# Fitting antibody loops to a polar helix on a protein phosphatase

A protein surface rich in charged and amide side chains is already well served by water, so a binder must repay each polar group it covers. That is the problem posed by this site on a serine/threonine protein phosphatase from the PVC group, where helices and neighbouring loops display glutamate, glutamine, arginine and tyrosine. All structures and verdicts on binding here come from computation, not measurement.

The target sequence: MQEAKNTARSLVRLGYDGRVYKTFRGHLARERFEHEVRVLKYLEKQGCSFVPRVLEADPESLHLVTSNCGKRVDHLSEDKLRQIYAELEQYGVRHEDPYIRNVTYDARQGRFCLIDFEFATILDQPDLGPPPPEPDPADMGPRGW

The starting antibody Fv: VH: QVQLQESGPGLVKPSETLSLTCTVSGFSLSRHLGHWVRQAPGKGLEWLGVITTRRDTFYNTPFTSRLTISVDTSKNQFSLKLSSVTAADTAVYYCARLSIPEGSHWGQGTLVTVSS VL: EIVLTQSPDFQSVTPKEKVTITCRASQSVYSALHWYQQKPDQSPKLLIKHASNLESGIPSRFSGSGSGTDFTLTINSLEAEDAATYYCQQSGTRLYTFGQGTKLEIK

Computed backbone of the complex, before any changes:
Amino acid sequence: MQEAKNTARSLVRLGYDGRVYKTFRGHLARERFEHEVRVLKYLEKQGCSFVPRVLEADPESLHLVTSNCGKRVDHLSEDKLRQIYAELEQYGVRHEDPYIRNVTYDARQGRFCLIDFEFATILDQPDLGPPPPEPDPADMGPRGW
Amino acid sequence: QVQLQESGPGLVKPSETLSLTCTVSGFSLSRHLGHWVRQAPGKGLEWLGVITTRRDTFYNTPFTSRLTISVDTSKNQFSLKLSSVTAADTAVYYCARLSIPEGSHWGQGTLVTVSS
Amino acid sequence: EIVLTQSPDFQSVTPKEKVTITCRASQSVYSALHWYQQKPDQSPKLLIKHASNLESGIPSRFSGSGSGTDFTLTINSLEAEDAATYYCQQSGTRLYTFGQGTKLEIK
């Protein structure tokens, strides 16, 4: 099991089985867990292929298991970044955290993908989910908007 | 009730700019995408493009140099401009909200004729 | 660009017969394929979304199937009111496309 992210809000681990294991913790952990599961299931219904698929979700432990969308990218043009996040809106979801850190490249599909939907907006149900986080100064890099 | 309605001139001279406005009600363009589709007389449906809630646009490939879609969320309107028109641009133009859980919604369509 | 090719282009059909219309995509659109009905001088009307999901208010004689590149619209017992042009439309990429259309007429 390889650790991909370990913050006050979540622990993300990569399994040798090609799955992503995410544990929600800290502020609003239950709301963030429930909303990420809700958004990912909604996107699957809409036919969005460039986001993680929910494989397992345990509301007691706040553990989410998803498919793997590849490794995070280090560099992406501002135009490509904007296009990826804009493409998501055609599936009825706005990401709300449109930074390069949430972009991966999935070699199996041959395309860029998006991760981390805990603050995303379902356009038809805009009141669902926790409020977006305060901007992090470390996120002063390029945005997808 | 979700409604969309096209408005604009029905006659445009060749080489000029075709300009249409879609007025929407029953939903907000701050939360939903606006699409344009056209249909030449006796022909099939042709998707032109879309504008997102962040005002990003995607245009069908043949139109990338001539097409501009814009939005005014305070008026719940989005617009189409197609420059340098020819007779081939004669069509019924539809605005639409497409392919989301509540189904698709279309305006009634407006015929635009390109003629001298 | 994803090209959607419908078959047939035209069909004259006897009422109460079963009608099958196909749509082939030039590359996979997964299940992001939708079917519309359009009658003369009317806007398109959504029948089937995401390959097989019947839209609310659409008669159950309409059904859809398929995934990937090959899709089918079926009308199990044609009614006179079903005379129309039918279009498939894909949303599997950011640039939407429509099929060329299939016109159904009543004999």
């Amino acid at each position: 099991m390889q650790e991909a992210k370990n913050t006050a809000r979540s622990l993300v681990r990569l399994g040798y089985d090609g799955r992503v294991y995410k544990t929600f913790r800290g502020h609003l952990a239950r709301e963030r867990f429930e909303h990420e599961v809700r958004v990912l299931k909604y996107l699957e219904k809409q036919g969005c292929s460039f986001v993680p698929r929910v494989l397992e979700a345990d509301p007691e432990s706040l553990h989410l298991v998803t498919s793997n969308c590849g490794k995070r990218v280090d560099h992406l043009s501002e135009d490509k970044l904007r296009q990826i996040y804009a493409e998501l809106e055609q599936y009825g979801v706005r990401h709300e955290d449109p930074y390069i850190r949430n972009v991966t490249y999935d070699a199996r599909q041959g395309r860029f993908c998006l991760i981390d939907f805990e603050f995303a907006t379902i356009l038809d149900q805009p009141d669902l989910g926790p409020p977006p986080p305060e901007p992090d100064p470390a996120d002063m890099g390029p945005r997808g908007w | 009730q979700v409604q969309l309605q096209e408005s604009g001139p029905g006659l445009v001279k060749p080489s000029e700019t075709l300009s249409l406005t879609c007025t929407v009600s029953g939903f907000s363009l701050s939360r939903h995408l606006g699409h344009w589709v056209r249909q030449a007389p006796g022909k099939g449906l042709e998707w032109l493009g879309v504008i997102t809630t962040r005002r990003d646009t995607f245009y069908n490939t043949p139109f990338t140099s001539r097409l501009t879609i814009s939005v005014d969320t305070s008026k719940n309107q989005f617009s189409l401009k197609l420059s340098s028109v020819t007779a081939a641009d004669t069509a019924v133009y539809y605005c639409a909200r497409l392919s989301i859980p509540e189904g698709s919604h279309w305006g009634q369509g407006t015929l635009v004729t390109v003629s001298s | 660009e994803i090209v959607l090719t419908q078959s047939p282009d035209f069909q004259s059909v006897t009422p109460k017969e079963k009608v099958t219309i196909t749509c082939r995509a030039s590359q996979s659109v997964y299940s992001a394929l939708h079917w519309y009905q359009q009658k003369p001088d009317q806007s398109p009307k959504l029948l089937i979304k995401h390959a097989s999901n019947l839209e609310s208010g659409i008669p159950s004689r309409f059904s859809g199937s398929g995934s990937g590149t090959d899709f089918t619209l079926t009308i199990n017992s044609l009614e006179a009111e079903d005379a129309a042009t039918y279009y498939c439309q894909q949303s599997g990429t950011r640039l939407y496309t429509f099929g060329q259309g299939t016109k159904l007429e009543i004999k």

Numbering runs sequentially along each chain and follows no antibody scheme. Antibody residues are marked heavy or light, and all others belong to the target. Each step mutates the running best, initially the starting design.

## The central helix and its flanks

Step 1, heavy R31P + F58L, is predicted to bind far worse. In the starting design, heavy Arg31 in CDR-H1 rests against target Pro126, while heavy Phe58 in CDR-H2 lies across Gln83, Ala86, Glu87 and Gln90 on the site's central helix. Leucine may cover this surface less well than a flat ring, but the variant cannot be placed reliably, and either mutation could be responsible.

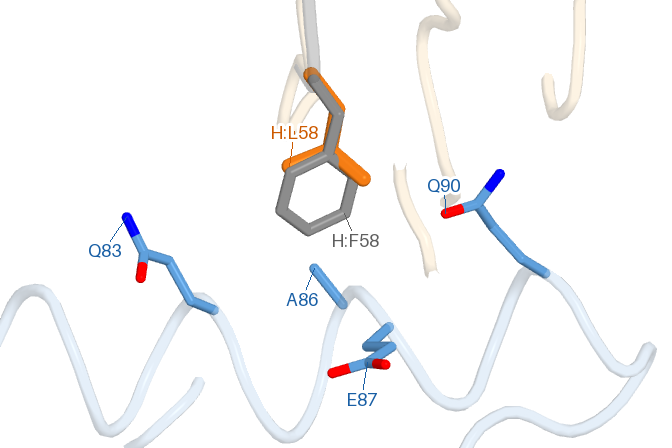
Heavy F58L laid onto the earlier pose, with the old side chain gray, the new one orange, and target Gln83, Ala86, Glu87 and Gln90 blue. In every panel, a dashed line is a polar contact in that particular model; the description keeps to bonds found in a majority of the models.

Step 2 combines heavy F58T + P101H and also ranks far worse. Threonine is much smaller than the ring it replaces, and histidine removes the compact CDR-H3 proline that sits against target Tyr42 and Gln46. Packing may suffer at both places, though no dependable model of the complex confirms it.

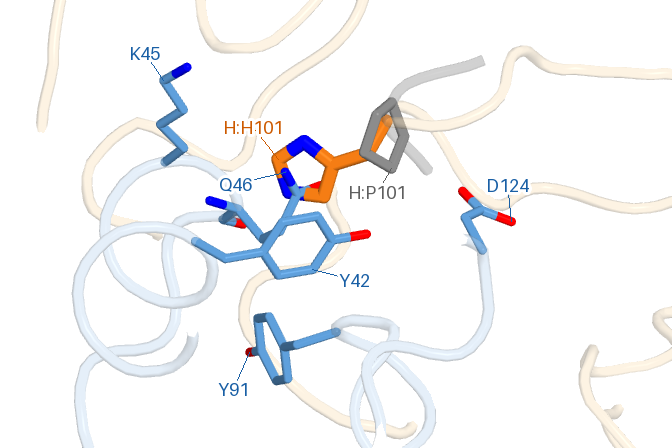
Heavy P101H on the earlier pose, near target Tyr42, Gln46 and Tyr91.

In step 3, heavy I100P + light Y96D is expected to reduce affinity greatly. Heavy Ile100 in CDR-H3 has no consistent target contact, although proline could reshape its loop. Light Tyr96 in CDR-L3 leans on Gln90 and hydrogen-bonds to its backbone, a role that a short, negative aspartate seems ill suited to fill. The new contacts are uncertain.

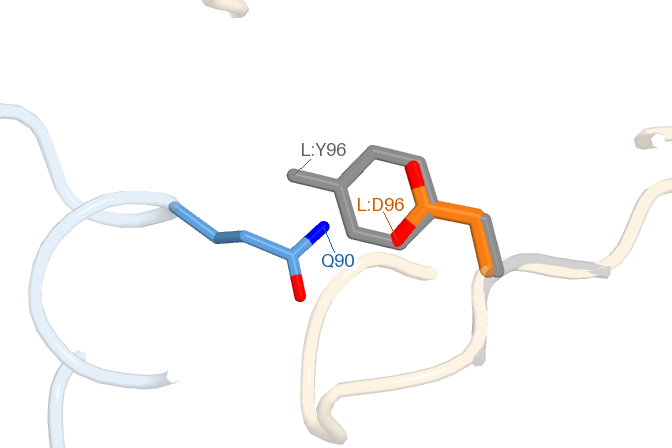
Light Y96D overlaid on the earlier pose beside target Gln90.

Step 4 makes light Y96T alone, and it ranks far worse too. A change at this position is therefore enough for a large predicted loss. No trustworthy pose emerges, but threonine is probably too short to reach Gln90 as tyrosine does.

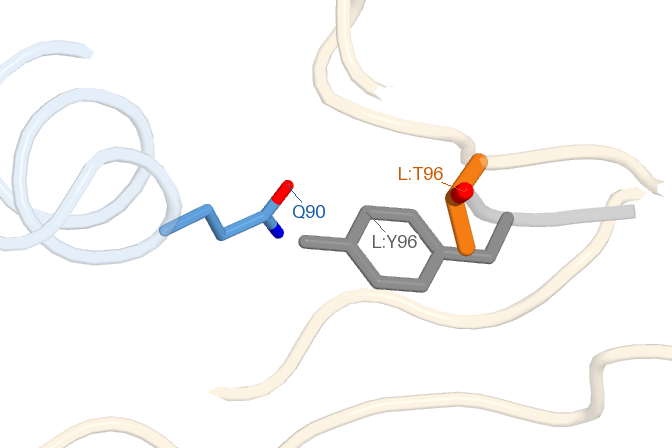
Light Y96T beside target Gln90.

With heavy H32Y, step 5 is predicted to bind worse. Heavy His32 in CDR-H1 touches target Asp124 and forms a hydrogen bond with it. Tyrosine can also donate a hydrogen bond, but its hydroxyl lies farther from the backbone and may overshoot the carboxylate. The variant's geometry is unresolved.

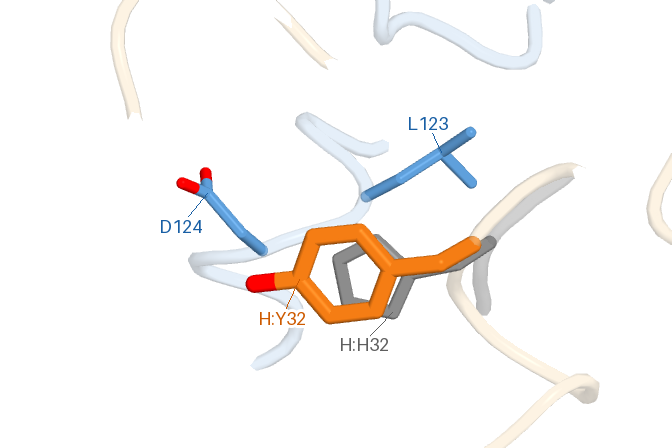
Heavy H32Y with target Leu123 and Asp124.

Step 6, heavy T52R + light R94Q, ranks far worse. Heavy Thr52 in CDR-H2 fits against Ala86 and Glu89, where arginine may be too bulky despite its complementary charge. Light Arg94 in CDR-L3 forms a salt bridge with Glu87 that neutral glutamine cannot keep. The variant has no credible pose, and the two effects cannot be separated.

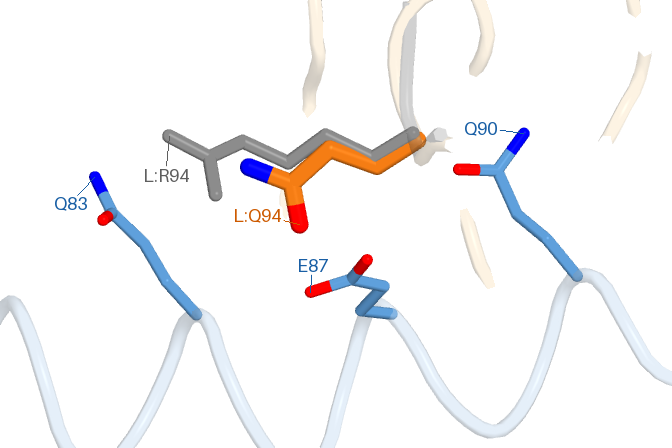
Light R94Q on the earlier pose, with target Gln83, Glu87 and Gln90.

Heavy T53N, in step 7, is expected to reduce affinity. Heavy Thr53 in CDR-H2 nestles against Glu89, hydrogen-bonding to it through both backbone and side chain, and also bonds to target Arg94. The placement of asparagine is uncertain, but its polar atoms extend farther out, which suggests that this network depends on geometry as well as polarity.

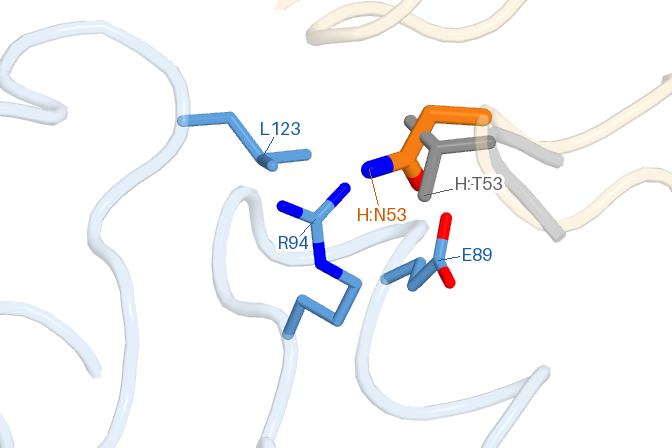
Heavy T53N on the earlier pose, among target Glu89, Arg94 and Leu123.

Step 8 pairs heavy F58R + light Y96F and is predicted to bind far worse. One mutation replaces the ring lying on the helix with a flexible cation, and the other removes the hydroxyl that can bond to the Gln90 backbone. Either loss is plausible, and the complex is too poorly defined to choose between them.

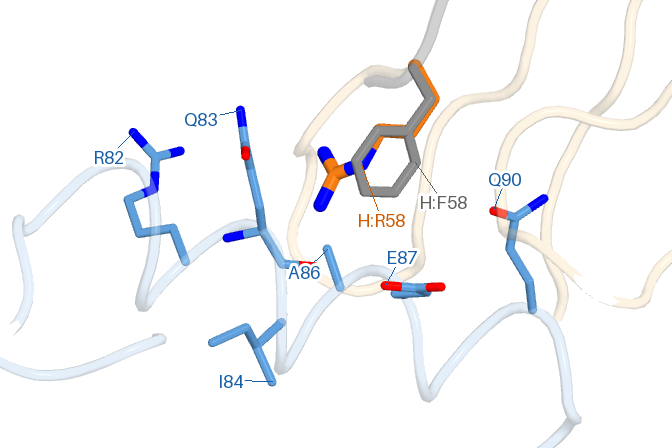
Heavy F58R on the earlier pose, facing target Arg82, Gln83, Ala86, Glu87 and Gln90.

In step 9, heavy V50Y + P101G ranks far worse, leaving the starting design as the running best. Heavy Val50 in CDR-H2 only grazes Gln90, yet there may be no room for tyrosine. Glycine gives up the proline's surface against Tyr42 and Gln46 and probably loosens CDR-H3. Both ideas lack a reliable structure to support them.

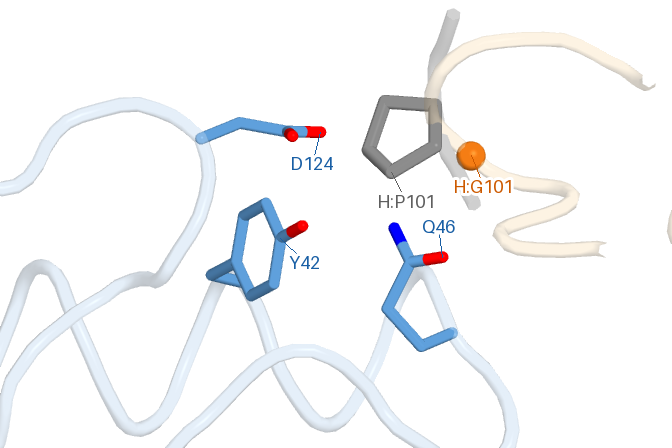
Heavy P101G on the earlier pose, near target Tyr42, Gln46 and Asp124.

## The target loops at the rim

Step 10 introduces heavy R54M, which is expected to enhance affinity and becomes the running best. Heavy Arg54 in CDR-H2 has a salt bridge with Glu96, but also sits close to the positive charge of target Arg94. Methionine keeps the packing against target Arg94 and Trp145 and adds Tyr85, Ala86 and Glu89, while heavy Phe58 loses touch with Gln83. In this pose, broader packing and relief from repulsion appear to outweigh the lost salt bridge.

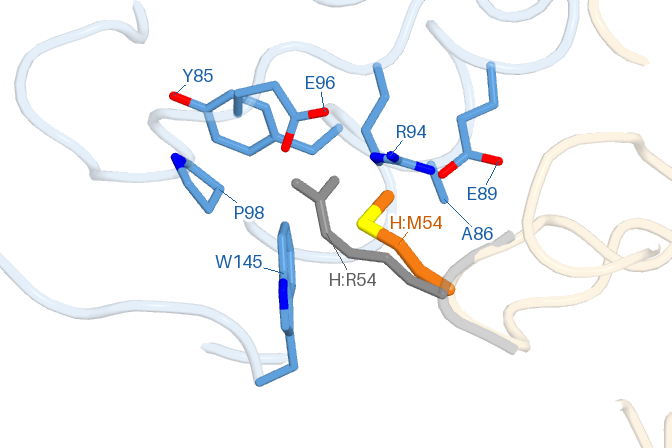
Heavy R54M among target Tyr85, Ala86, Glu89, Arg94, Glu96 and Trp145.

Adding heavy E102Y in step 11 gives a design predicted to bind far worse. Heavy Glu102 in CDR-H3 lies against Asp124, so removing its negative charge might seem helpful. The contacts do not explain the result, and the variant has no well-defined pose. Nearby like charges are not sufficient grounds to expect a gain from replacement.

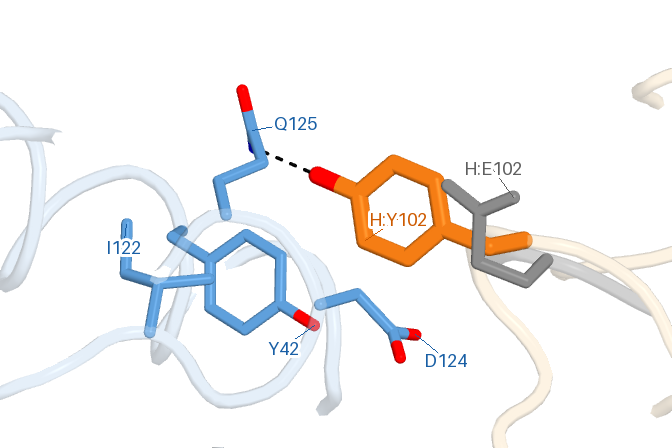
Heavy E102Y with target Tyr42, Ile122, Asp124 and Gln125.

Step 12, light Y30F, ranks about the same and is not carried forward. Light Tyr30 in CDR-L1 touches Gly47 and Ser49 in the running best, whereas phenylalanine makes no persistent contact. That packing apparently contributes little in this pose.

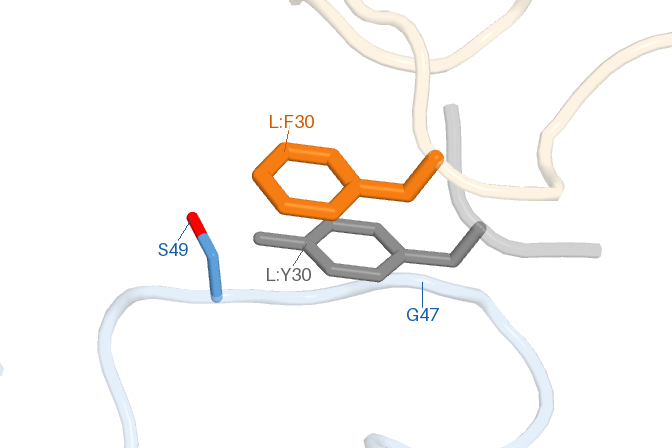
Light Y30F near target Gly47 and Ser49.

## CDR-L3 and CDR-H2 along the helix

In step 13, light R94I is predicted to bind far better and joins heavy Met54 in the running best. The arginine lies against Glu87, forms a salt bridge with it, and bonds through its backbone to Gln90. Isoleucine instead packs against Gln83, Ala86 and Gln90, with its backbone hydrogen bond going to Glu87.

The whole pose shifts. Heavy Phe58 gains Arg82 and Gln83, and heavy Pro101 reaches Tyr91. In exchange, heavy Leu33 leaves Gln90, heavy Thr52 leaves Glu89 and heavy Asp56 leaves Ala86. Even a polar helix offers nonpolar surface, here an alanine methyl and the methylenes of glutamines, and a branched hydrocarbon probably covers it more snugly than arginine.

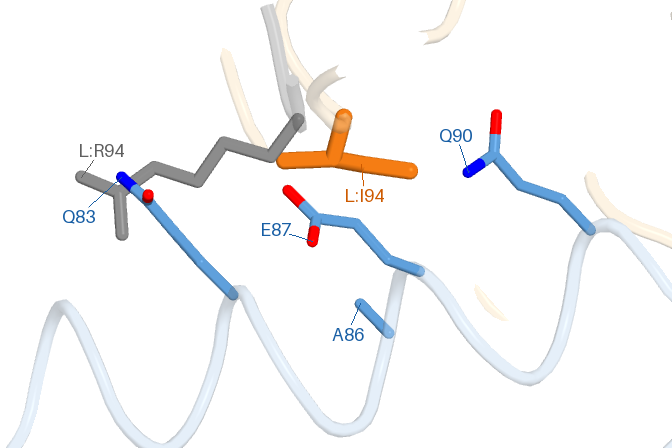
Light R94I, with the old binder laid onto the new pose, against target Gln83, Ala86, Glu87 and Gln90.

Step 14, light I94N, is expected to reduce affinity sharply. Asparagine gives up the isoleucine's packing and, like the earlier arginine, touches Glu87 and bonds through its backbone to Gln90. The pose moves again: heavy Leu33 and heavy Asp56 regain their contacts, heavy Phe58 trades Arg82 for Glu87, heavy Pro101 loses Tyr91, and light Tyr30 loses a contact with Arg111. Since the two side chains are broadly similar in size, nonpolar character and shape seem to be what favor isoleucine.

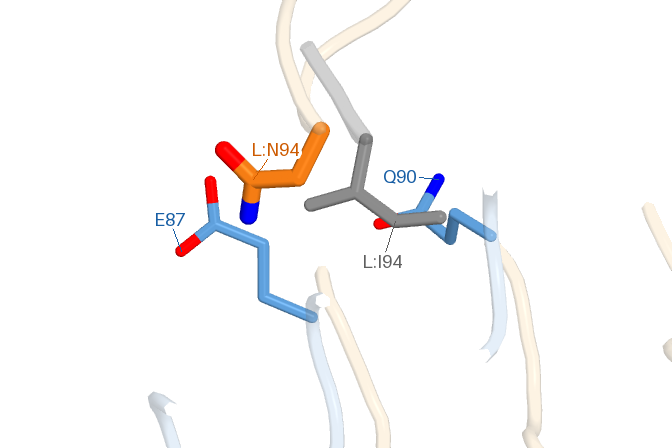
Light I94N, with the old binder laid onto the new pose, beside target Glu87 and Gln90.

Heavy M54I, step 15, leaves predicted binding essentially unchanged, and the running best keeps methionine. In the shifted pose, heavy Met54 rests on just Tyr85 and target Arg94. Isoleucine merely brushes Glu89 and target Arg94, while heavy Thr57 gains a backbone hydrogen bond to Arg82. The changes may offset each other, or packing at this position may now matter little.

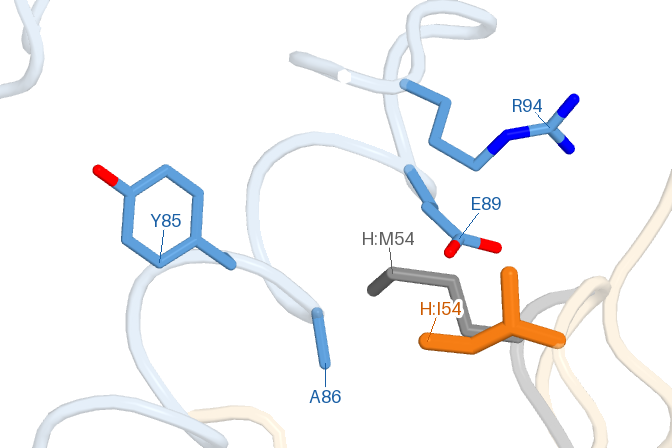
Heavy M54I with target Tyr85, Ala86, Glu89 and Arg94.

Step 16, heavy M54R + light Y96R, ranks better and becomes the running best. The restored heavy Arg54 gives up methionine's contact with Tyr85, lies against target Arg94 and Pro98, and forms a salt bridge with Glu89 instead of its original partner, Glu96. Light Arg96 loses the tyrosine's packing but still hydrogen-bonds to Gln90, plausibly because it has the reach that aspartate and threonine lack. The shifted pose may suit heavy Arg54 better than the starting one does, but neither mutation can be credited alone.

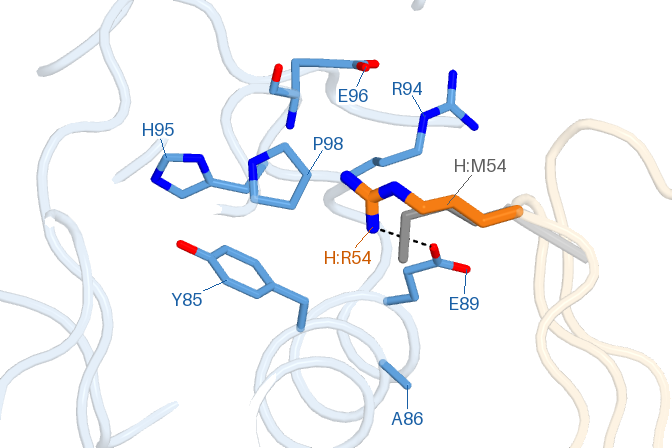
Heavy M54R among target Tyr85, Glu89, Arg94, Glu96 and Pro98.

## The interface as a whole

The design from step 16 is the best overall and is predicted to bind far better than the start, with a confidently modelled interface. Because heavy position 54 returns to arginine, the net change is light R94I + Y96R.

Its sequence: VH: QVQLQESGPGLVKPSETLSLTCTVSGFSLSRHLGHWVRQAPGKGLEWLGVITTRRDTFYNTPFTSRLTISVDTSKNQFSLKLSSVTAADTAVYYCARLSIPEGSHWGQGTLVTVSS VL: EIVLTQSPDFQSVTPKEKVTITCRASQSVYSALHWYQQKPDQSPKLLIKHASNLESGIPSRFSGSGSGTDFTLTINSLEAEDAATYYCQQSGTILRTFGQGTKLEIK

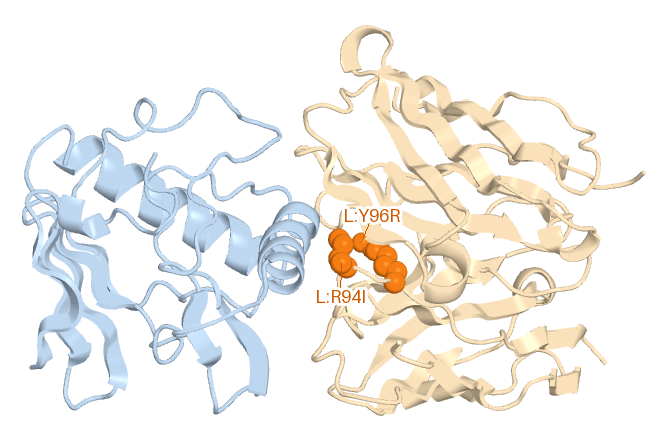
The whole final complex, with the target pale blue, the binder pale orange and the side chains that differ from the start as orange spheres.

The predictions favor a binder that covers the helix from Arg82 to Tyr91 with nonpolar side chains while supplying well-placed hydrogen bonds. The clearest preference is for a branched hydrophobic residue at light position 94, over Gln83, Ala86 and Gln90. Heavy Phe58 shares that face, and heavy Pro101 meets Gln46 and Tyr91. Both seem worth keeping, although they are only ever changed alongside another residue.

Among the polar contacts, the predictions favor threonine at heavy position 53 for Glu89 and target Arg94, and a long hydrogen-bond donor, tyrosine or arginine, at light position 96 for Gln90. Heavy position 54 accepts a hydrophobic residue or arginine, apparently depending on the pose and the available acidic partner.

They disfavor short polar side chains at light positions 94 and 96, asparagine at heavy position 53, and tyrosine in place of heavy His32 or heavy Glu102. On this charged surface, the shape and reach of a side chain appear to guide predicted binding better than charge pairing alone.